# Nanobody substitutions against an Actinoplanes protein

The target was a DNA polymerase ligase N-terminal domain-containing protein from Actinoplanes, or possibly one domain of it.

Target sequence: MEPAFVLHDHRKPRPHFDLRLEEDGVLRSWAVPRGLPTDPARNRLAVAVPDHDLDHLTYTDADKSIADIGWWQEEDRNDKRIVFTLHGRDGSHRYALIHTDGVNWLLHRTKEQPR

Starting nanobody: QVQLQESGGGLVMTGGSLRLSCAVSGRTSSVKAMAWFRQAPGKEREFVSGMSLSDGSTYSADSVKDRFTISRDKTKNTVYLQMNSLKPEDTAVYYCAAAKIDSERLLPRLAVYDYWGQGTQVTVSS

Folding the sequences together gives this model.
Amino acid sequence: MEPAFVLHDHRKPRPHFDLRLEEDGVLRSWAVPRGLPTDPARNRLAVAVPDHDLDHLTYTDADKSIADIGWWQEEDRNDKRIVFTLHGRDGSHRYALIHTDGVNWLLHRTKEQPR
Amino acid sequence: QVQLQESGGGLVMTGGSLRLSCAVSGRTSSVKAMAWFRQAPGKEREFVSGMSLSDGSTYSADSVKDRFTISRDKTKNTVYLQMNSLKPEDTAVYYCAAAKIDSERLLPRLAVYDYWGQGTQVTVSS
Repeated sequence: MEPAFVLHDHRKPRPHFDLRLEEDGVLRSWAVPRGLPTDPARNRLAVAVPDHDLDHLTYTDADKSIADIGWWQEEDRNDKRIVFTLHGRDGSHRYALIHTDGVNWLLHRTKEQPR
Repeated sequence: QVQLQESGGGLVMTGGSLRLSCAVSGRTSSVKAMAWFRQAPGKEREFVSGMSLSDGSTYSADSVKDRFTISRDKTKNTVYLQMNSLKPEDTAVYYCAAAKIDSERLLPRLAVYDYWGQGTQVTVSS
């Protein structure tokens, strides 16, 4: 079964996005204040937050909506980096989450993209 | 940019049959899956049956899987729901829905559907 992802558009406490990747029966989650990067030269901050249960995958309310949803595929991983592809509503895009310090990660859009 | 139009609803006696149609128009190349949902008064909209448009695989809610069949006529851009052995609890407004993603696990989830029809009433009397 393909693992799911969701990108939530969340308005509280301040406008941001939450990227959630299903792994090991939970939604591993990062707050991404500026959303997913579109430029390989400009990384964006991703802040690791507590895991959510799988029921959160399709959760919405007045302050939280689904910006994208689909499935994801791990391409490569080491102790500091996860390279992955998101297969969403408007196509497939490849990224890397790169751990820097504490809860802080960088979210990078790779130059090479899937067809 | 995708429009969905349901038809075929109506009044039918318990044990009867009905076939719903959903005409699909607009930019249909982006549509990867189709489904039927239903909503009875005072209840949440619920999944009935869905279909992957890439390989034709179908999935139905347990409550209807032996009685309802989703199918497609590619030449008419139309999706059908054949409903047999109807029961009063099947009474609801039935909605056709379309999604841009095709994931077996997500197909029953309301939130993944981007396009919706206006609905057609099905009433099953005792």

The site spanned the target's N-terminus, helix residue T58, strand residues including A4, E22, I66, I69 and W71, and loop residues G70, R89 and D90. The nanobody reached it through CDR3, its third antigen-binding loop. Numbering is sequential along each chain and follows no antibody scheme; every residue named from 100 upward is the binder's, and the lower numbers are the target's.

All structures and binding outcomes here came from computation, not experiment. Each trial was built on and compared with the parent, the best design up to that point.

## Trial 1: S103Y and L110E

Together, S103Y and L110E were predicted to boost binding, and both were kept. Serine had only grazed target E2, whereas tyrosine hydrogen-bonded to its backbone and packed against A4, G70 and W71. Position 110 had no lasting contact before or after. The added aromatic surface was the likelier cause, though neither substitution was tested alone.

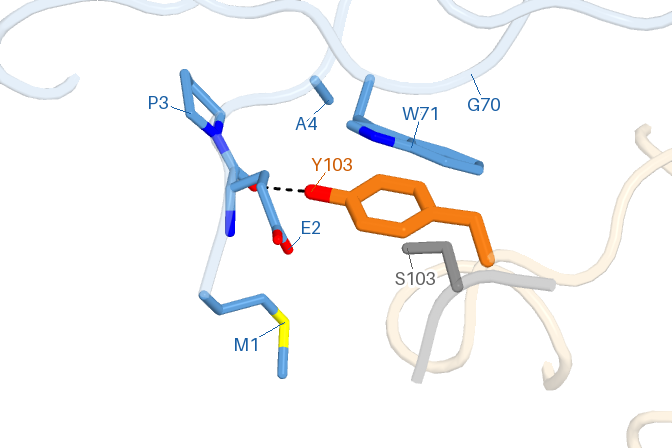
S103Y, with the old side chain gray, the new one orange, and target residues including E2, A4, G70 and W71 blue. Only one of the repeated predictions is pictured each time, with dashes for its possible hydrogen bonds; only those that persist from model to model count as bonds in the text.

## Trial 2: D114V

D114V was computed to be favorable and entered the parent. Aspartate's salt bridge with target R89 gave way to valine packing, plausibly because arginine offers nonpolar surface as well as charge. Elsewhere, binder Y103 gained packing on E2 and a hydrogen bond to the A4 backbone, and L106 gained contact with G70, while K100 lost its packing on R89 and V112 on I69.

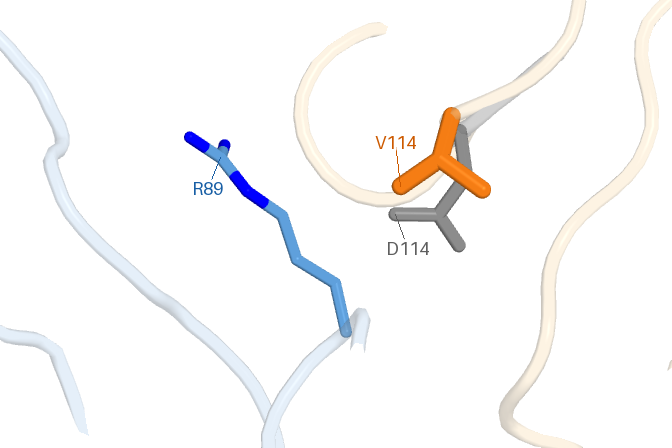
D114V beside target R89, with the old binder laid onto the new pose.

## Trial 3: R109V

R109V made a better predicted binder and was carried forward. Both side chains rested against target T58, so the contacts did not explain the gain. A compact valine may have supplied that packing with less flexibility to give up.

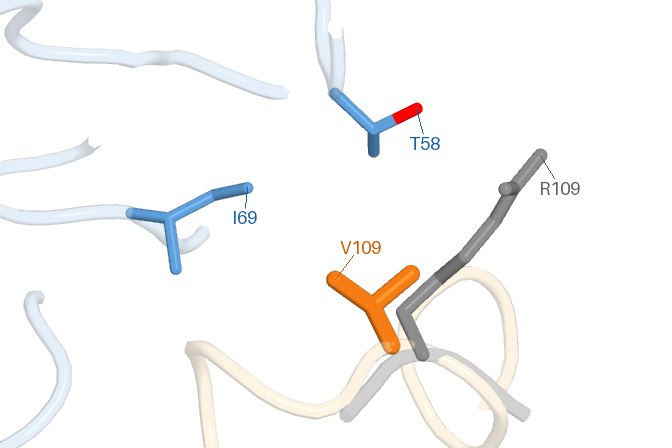
R109V with target T58 and I69.

## Trial 4: Y103R and L106Y

Pairing Y103R with L106Y was expected to reduce affinity, so the parent stood. Arginine still engaged target E2 and W71 but lost the tyrosine's contacts with M1, A4 and G70. Binder Y106 retained leucine's packing on I69 and G70 and added a hydrogen bond to the G70 backbone, which perhaps could not offset the losses at 103.

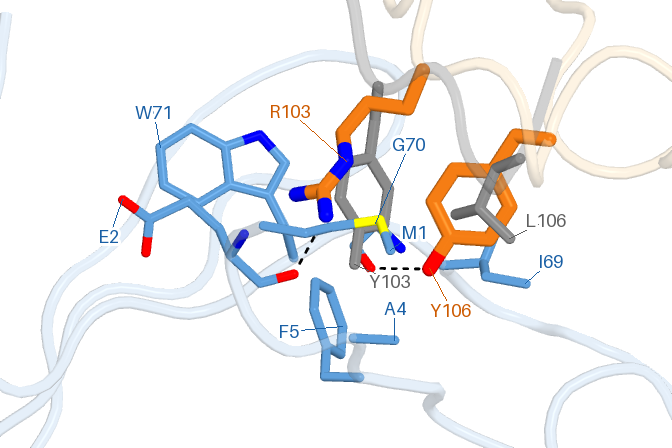
Y103R and L106Y among target M1, E2, A4, I69, G70 and W71.

## Trial 5: L106V

The predicted effect of L106V was strongly negative, and it was dropped. Leucine had lain against target I69 and G70, but the variant could not be placed reliably on the target. Valine is also hydrophobic, so its shorter reach or different branching may have been the problem.

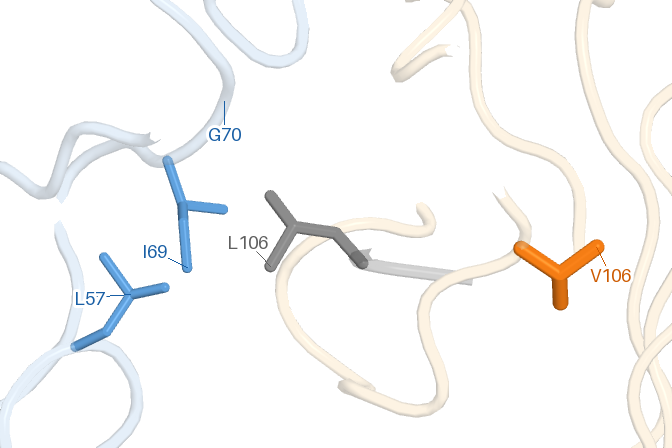
L106V laid onto the parent's pose, near target L57, I69 and G70.

## Trial 6: Y103L and R105H

Y103L with R105H gave a much poorer predicted binder and was discarded. Leucine touched only target E2 and W71 and lacked tyrosine's hydrogen bonds to the backbone. Histidine stayed against M1 but, being shorter than arginine and mostly uncharged, made no salt bridge with E22. Either loss could have mattered.

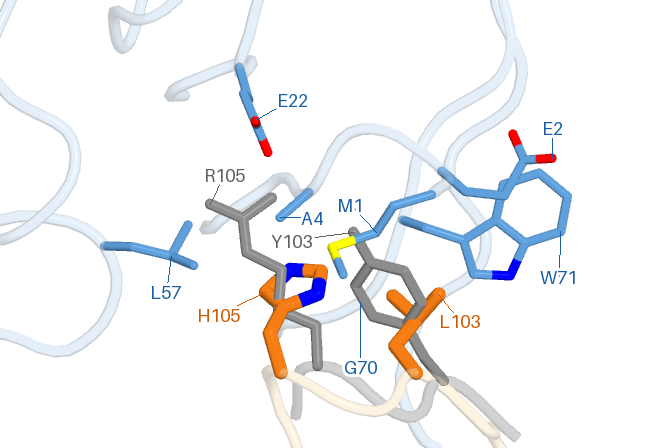
Y103L and R105H with target M1, E2, E22 and W71.

## Trial 7: P108G

P108G was computed to be neutral, and the parent kept proline. Neither residue made steady contact with the target, and the loop apparently tolerated glycine's flexibility here.

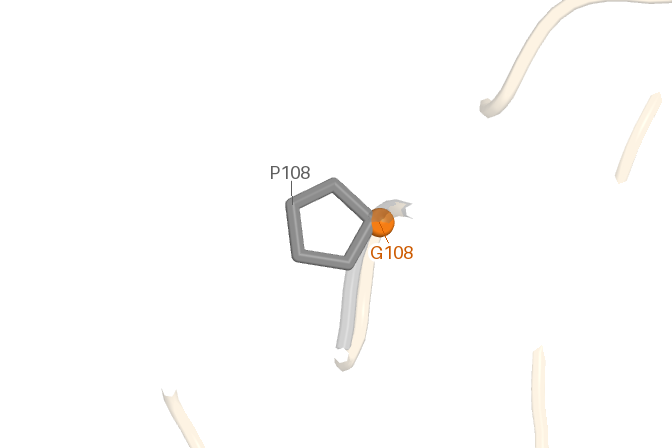
P108G, with no target residue near enough to draw.

## Trial 8: Y103D and A111P

The combination of Y103D and A111P was predicted to diminish binding sharply and was not kept. Aspartate merely brushed target M1, giving up the tyrosine's network, and binder L106 lost contact with G70. Proline preserved alanine's packing on I66 and its backbone hydrogen bond to R89. This pointed to position 103, where a negative charge near E2 may also have been unwelcome, but did not clear the proline.

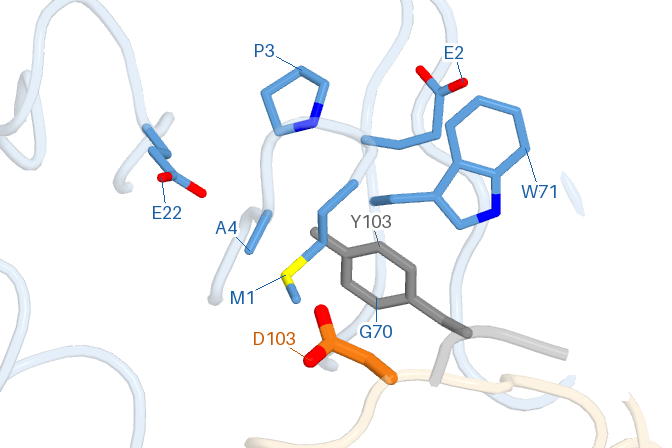
Y103D with target M1, E2, A4, E22, G70 and W71.

## Trial 9: R105I

R105I was computed to be highly unfavorable, so arginine stayed. It had packed against target M1 and formed a salt bridge with E22, which isoleucine cannot do. Losing that charge pair was a plausible cause, although the variant gave no dependable model of the complex to inspect.

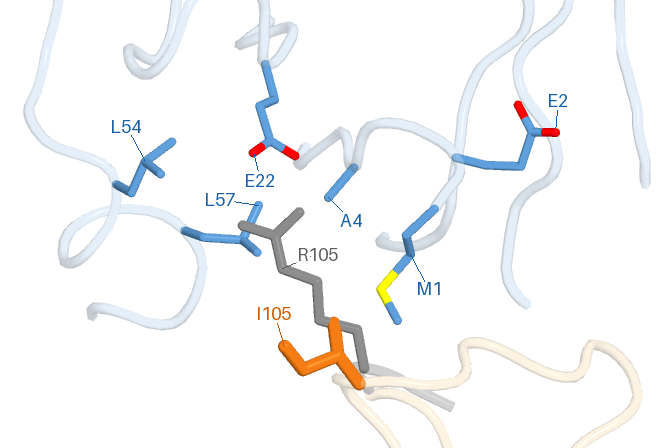
R105I laid onto the parent's pose, near target M1, E22, L54 and L57.

## Trial 10: P108S and V114D

P108S plus V114D was expected to reduce affinity greatly, and the parent was retained. The variant's placement was uncertain. Binder P108 had lacked steady contacts, while V114 had packed against target R89. Restoring aspartate undid the favorable substitution of trial 2 and probably contributed, though the serine's share was unknown.

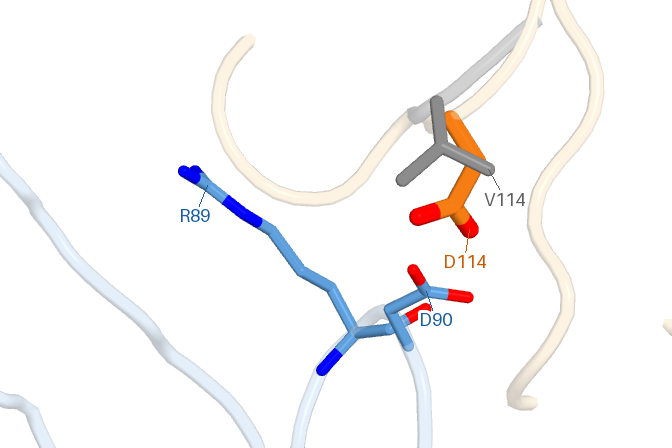
V114D laid onto the parent's pose, beside target R89 and D90.

## Trial 11: V112L

V112L left predicted binding about level and was not adopted. Valine packed against target I69 in this parent, while leucine only skimmed I69 and R89. The extra bulk seemed to offer nothing.

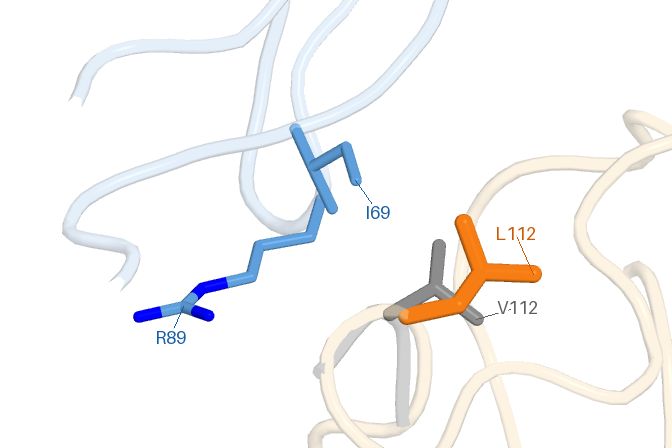
V112L with target I69 and R89.

## Trial 12: I101E and L106Y

For I101E with L106Y, the predicted effect was strongly negative, and both were set aside. Binder I101 had packed against target G88 and R89, and L106 against I69 and G70; no trustworthy pose emerged for the variant. L106Y had also appeared in the milder loss of trial 4, hinting that a charge at 101 was costly, but neither trial isolated a substitution.

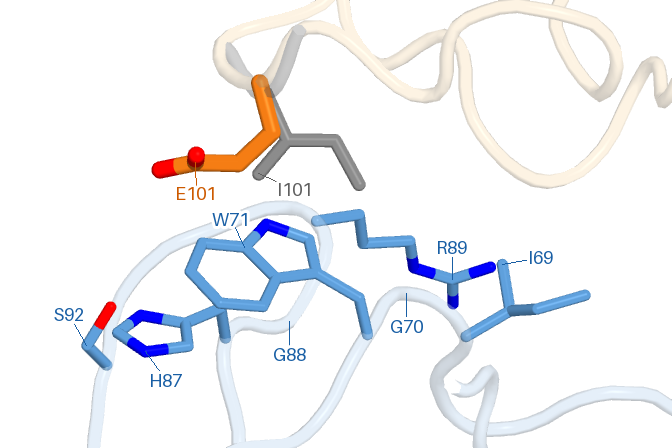
I101E laid onto the parent's pose, near target I69, H87, G88 and R89.

## Trial 13: A111W

A111W produced a far poorer predicted binder and was rejected. Alanine had sat against target I66, with its backbone hydrogen-bonded to R89. Tryptophan may have been too large for that space, though its contacts could not be modelled with confidence.

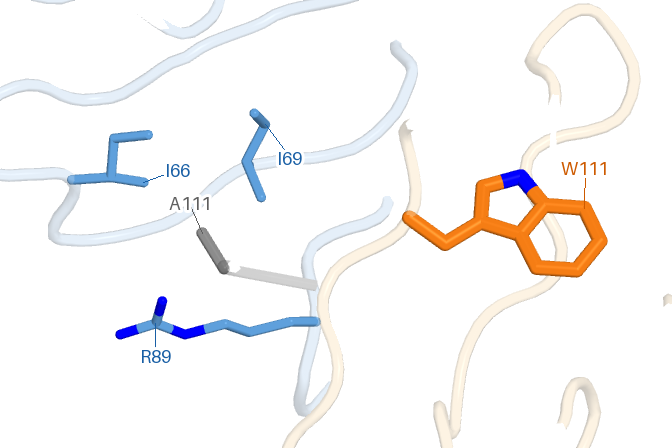
A111W laid onto the parent's pose, with target I66, I69 and R89.

## Trial 14: V114Q

V114Q was predicted to diminish binding, and valine remained. Glutamine traded packing on target R89 for a hydrogen bond to D90, and binder Y103 lost contact with M1. Taken with the aspartate results, this suggested that nonpolar packing suited position 114 better than polar pairing.

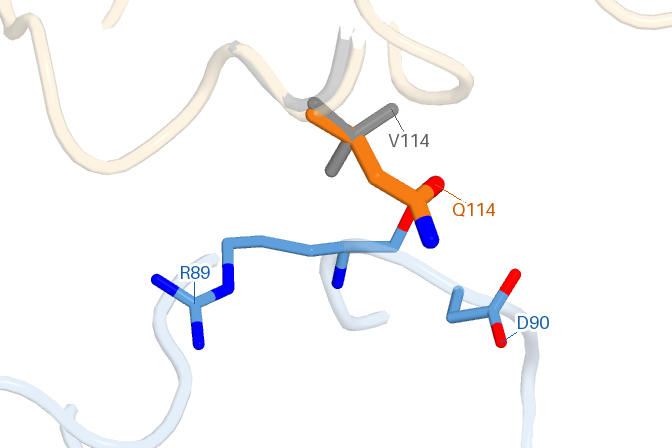
V114Q with target R89 and D90.

## Trial 15: Y103P

Y103P had little predicted effect, and tyrosine was retained. Proline made only glancing contact with target W71, and binder L106 lost G70. However, the backbone of binder D102 now hydrogen-bonded to W71, and E104 and R105 packed against it. These neighbors may have made up for the missing tyrosine network.

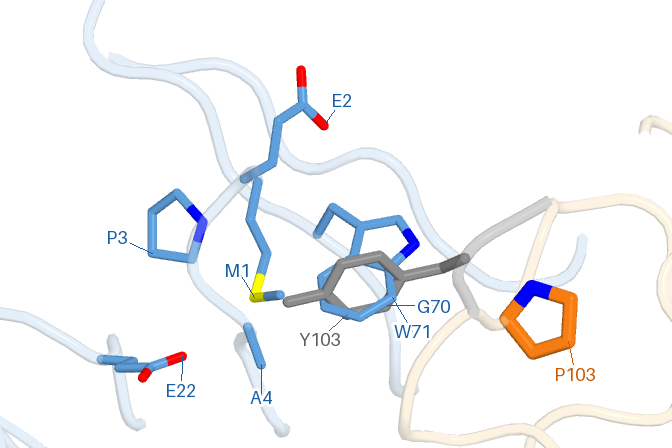
Y103P with target M1, E2, A4, G70 and W71.

## Trial 16: Y103L and R105S

Y103L combined with R105S was computed to be very unfavorable and went no further. No reliable bound arrangement was found. As in trial 6, the pair removed both the tyrosine that gripped the target's N-terminus and the arginine that paired with E22, so their effects could not be separated.

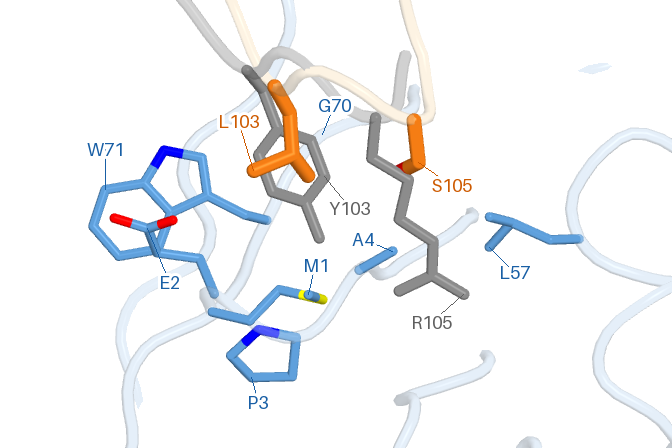
Y103L and R105S laid onto the parent's pose, near target M1, E2, A4 and W71.

## Trial 17: E104P

E104P was expected to enhance affinity and joined the parent. Neither residue touched the target consistently, so contacts offered no explanation. Proline may have stiffened CDR3 in a useful shape, or removing a negative charge may have helped near an acidic part of the target.

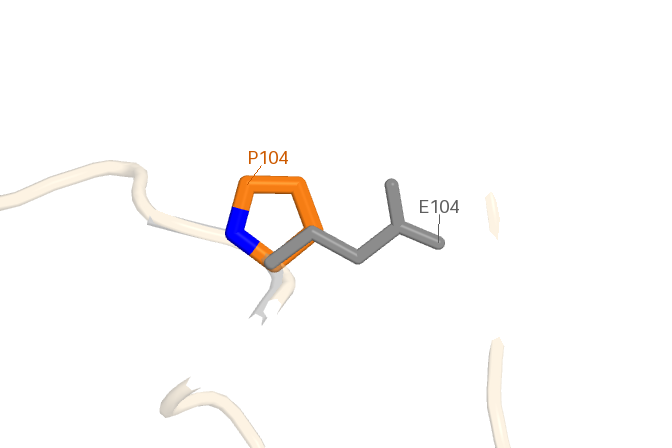
E104P, with no target residue close enough to show.

## Trial 18: Y103Q

Y103Q was predicted to diminish binding severely and was not kept. Glutamine preserved the hydrogen bond to the target's E2 backbone but lost the one to A4, along with all the ring's packing. Binder K100 also stopped packing against D90. The E2 bond alone appeared insufficient to replace tyrosine.

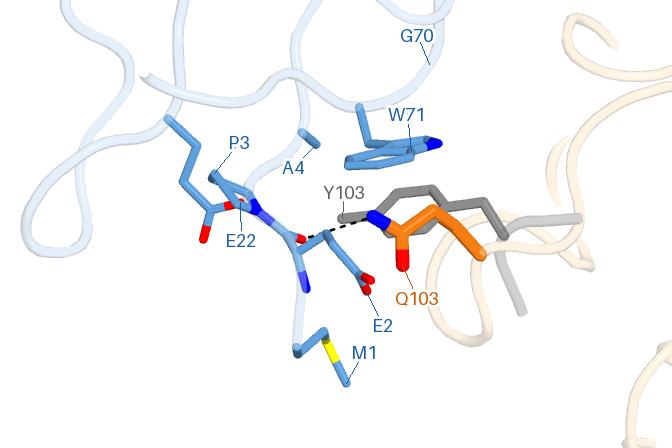
Y103Q with target M1, E2, A4, G70 and W71.

## The best design

The best design carried S103Y, E104P, R109V, L110E and D114V. It was a far better predicted binder than the starting nanobody, with a confidently modelled interface.

Final sequence: QVQLQESGGGLVMTGGSLRLSCAVSGRTSSVKAMAWFRQAPGKEREFVSGMSLSDGSTYSADSVKDRFTISRDKTKNTVYLQMNSLKPEDTAVYYCAAAKIDYPRLLPVEAVYVYWGQGTQVTVSS

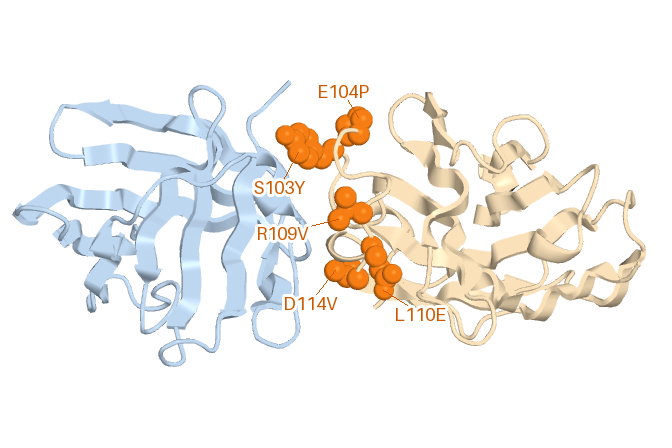
The whole final complex, with the target pale blue, the binder pale orange, and side chains that differ from the start as orange spheres.

## What this target wants from a binder

The predictions favored a CDR3 with tyrosine at 103, covering target M1, E2, A4, G70 and W71 and hydrogen-bonding to the N-terminal backbone. Of the replacements tried, only proline matched it, apparently with help from its neighbors. They also favored arginine at 105 to pair with target E22, and leucine at 106 to reach I69 and G70.

Further along the loop, compact nonpolar residues were preferred: valine at 109 against target T58, alanine at 111 against I66, and valine at 114 against R89. Position 112 accepted valine or leucine near I69, and proline helped at 104 without steady contact. Binder K100 formed a salt bridge with D90 but was never varied.

The predictions argued against glutamine at 103, isoleucine at 105, shortening 106 to valine, a bulky tryptophan at 111, and aspartate or glutamine at 114. Arginine, leucine or aspartate at 103, histidine or serine at 105, tyrosine at 106 and glutamate at 101 also warranted caution, although each was tested only as part of a pair.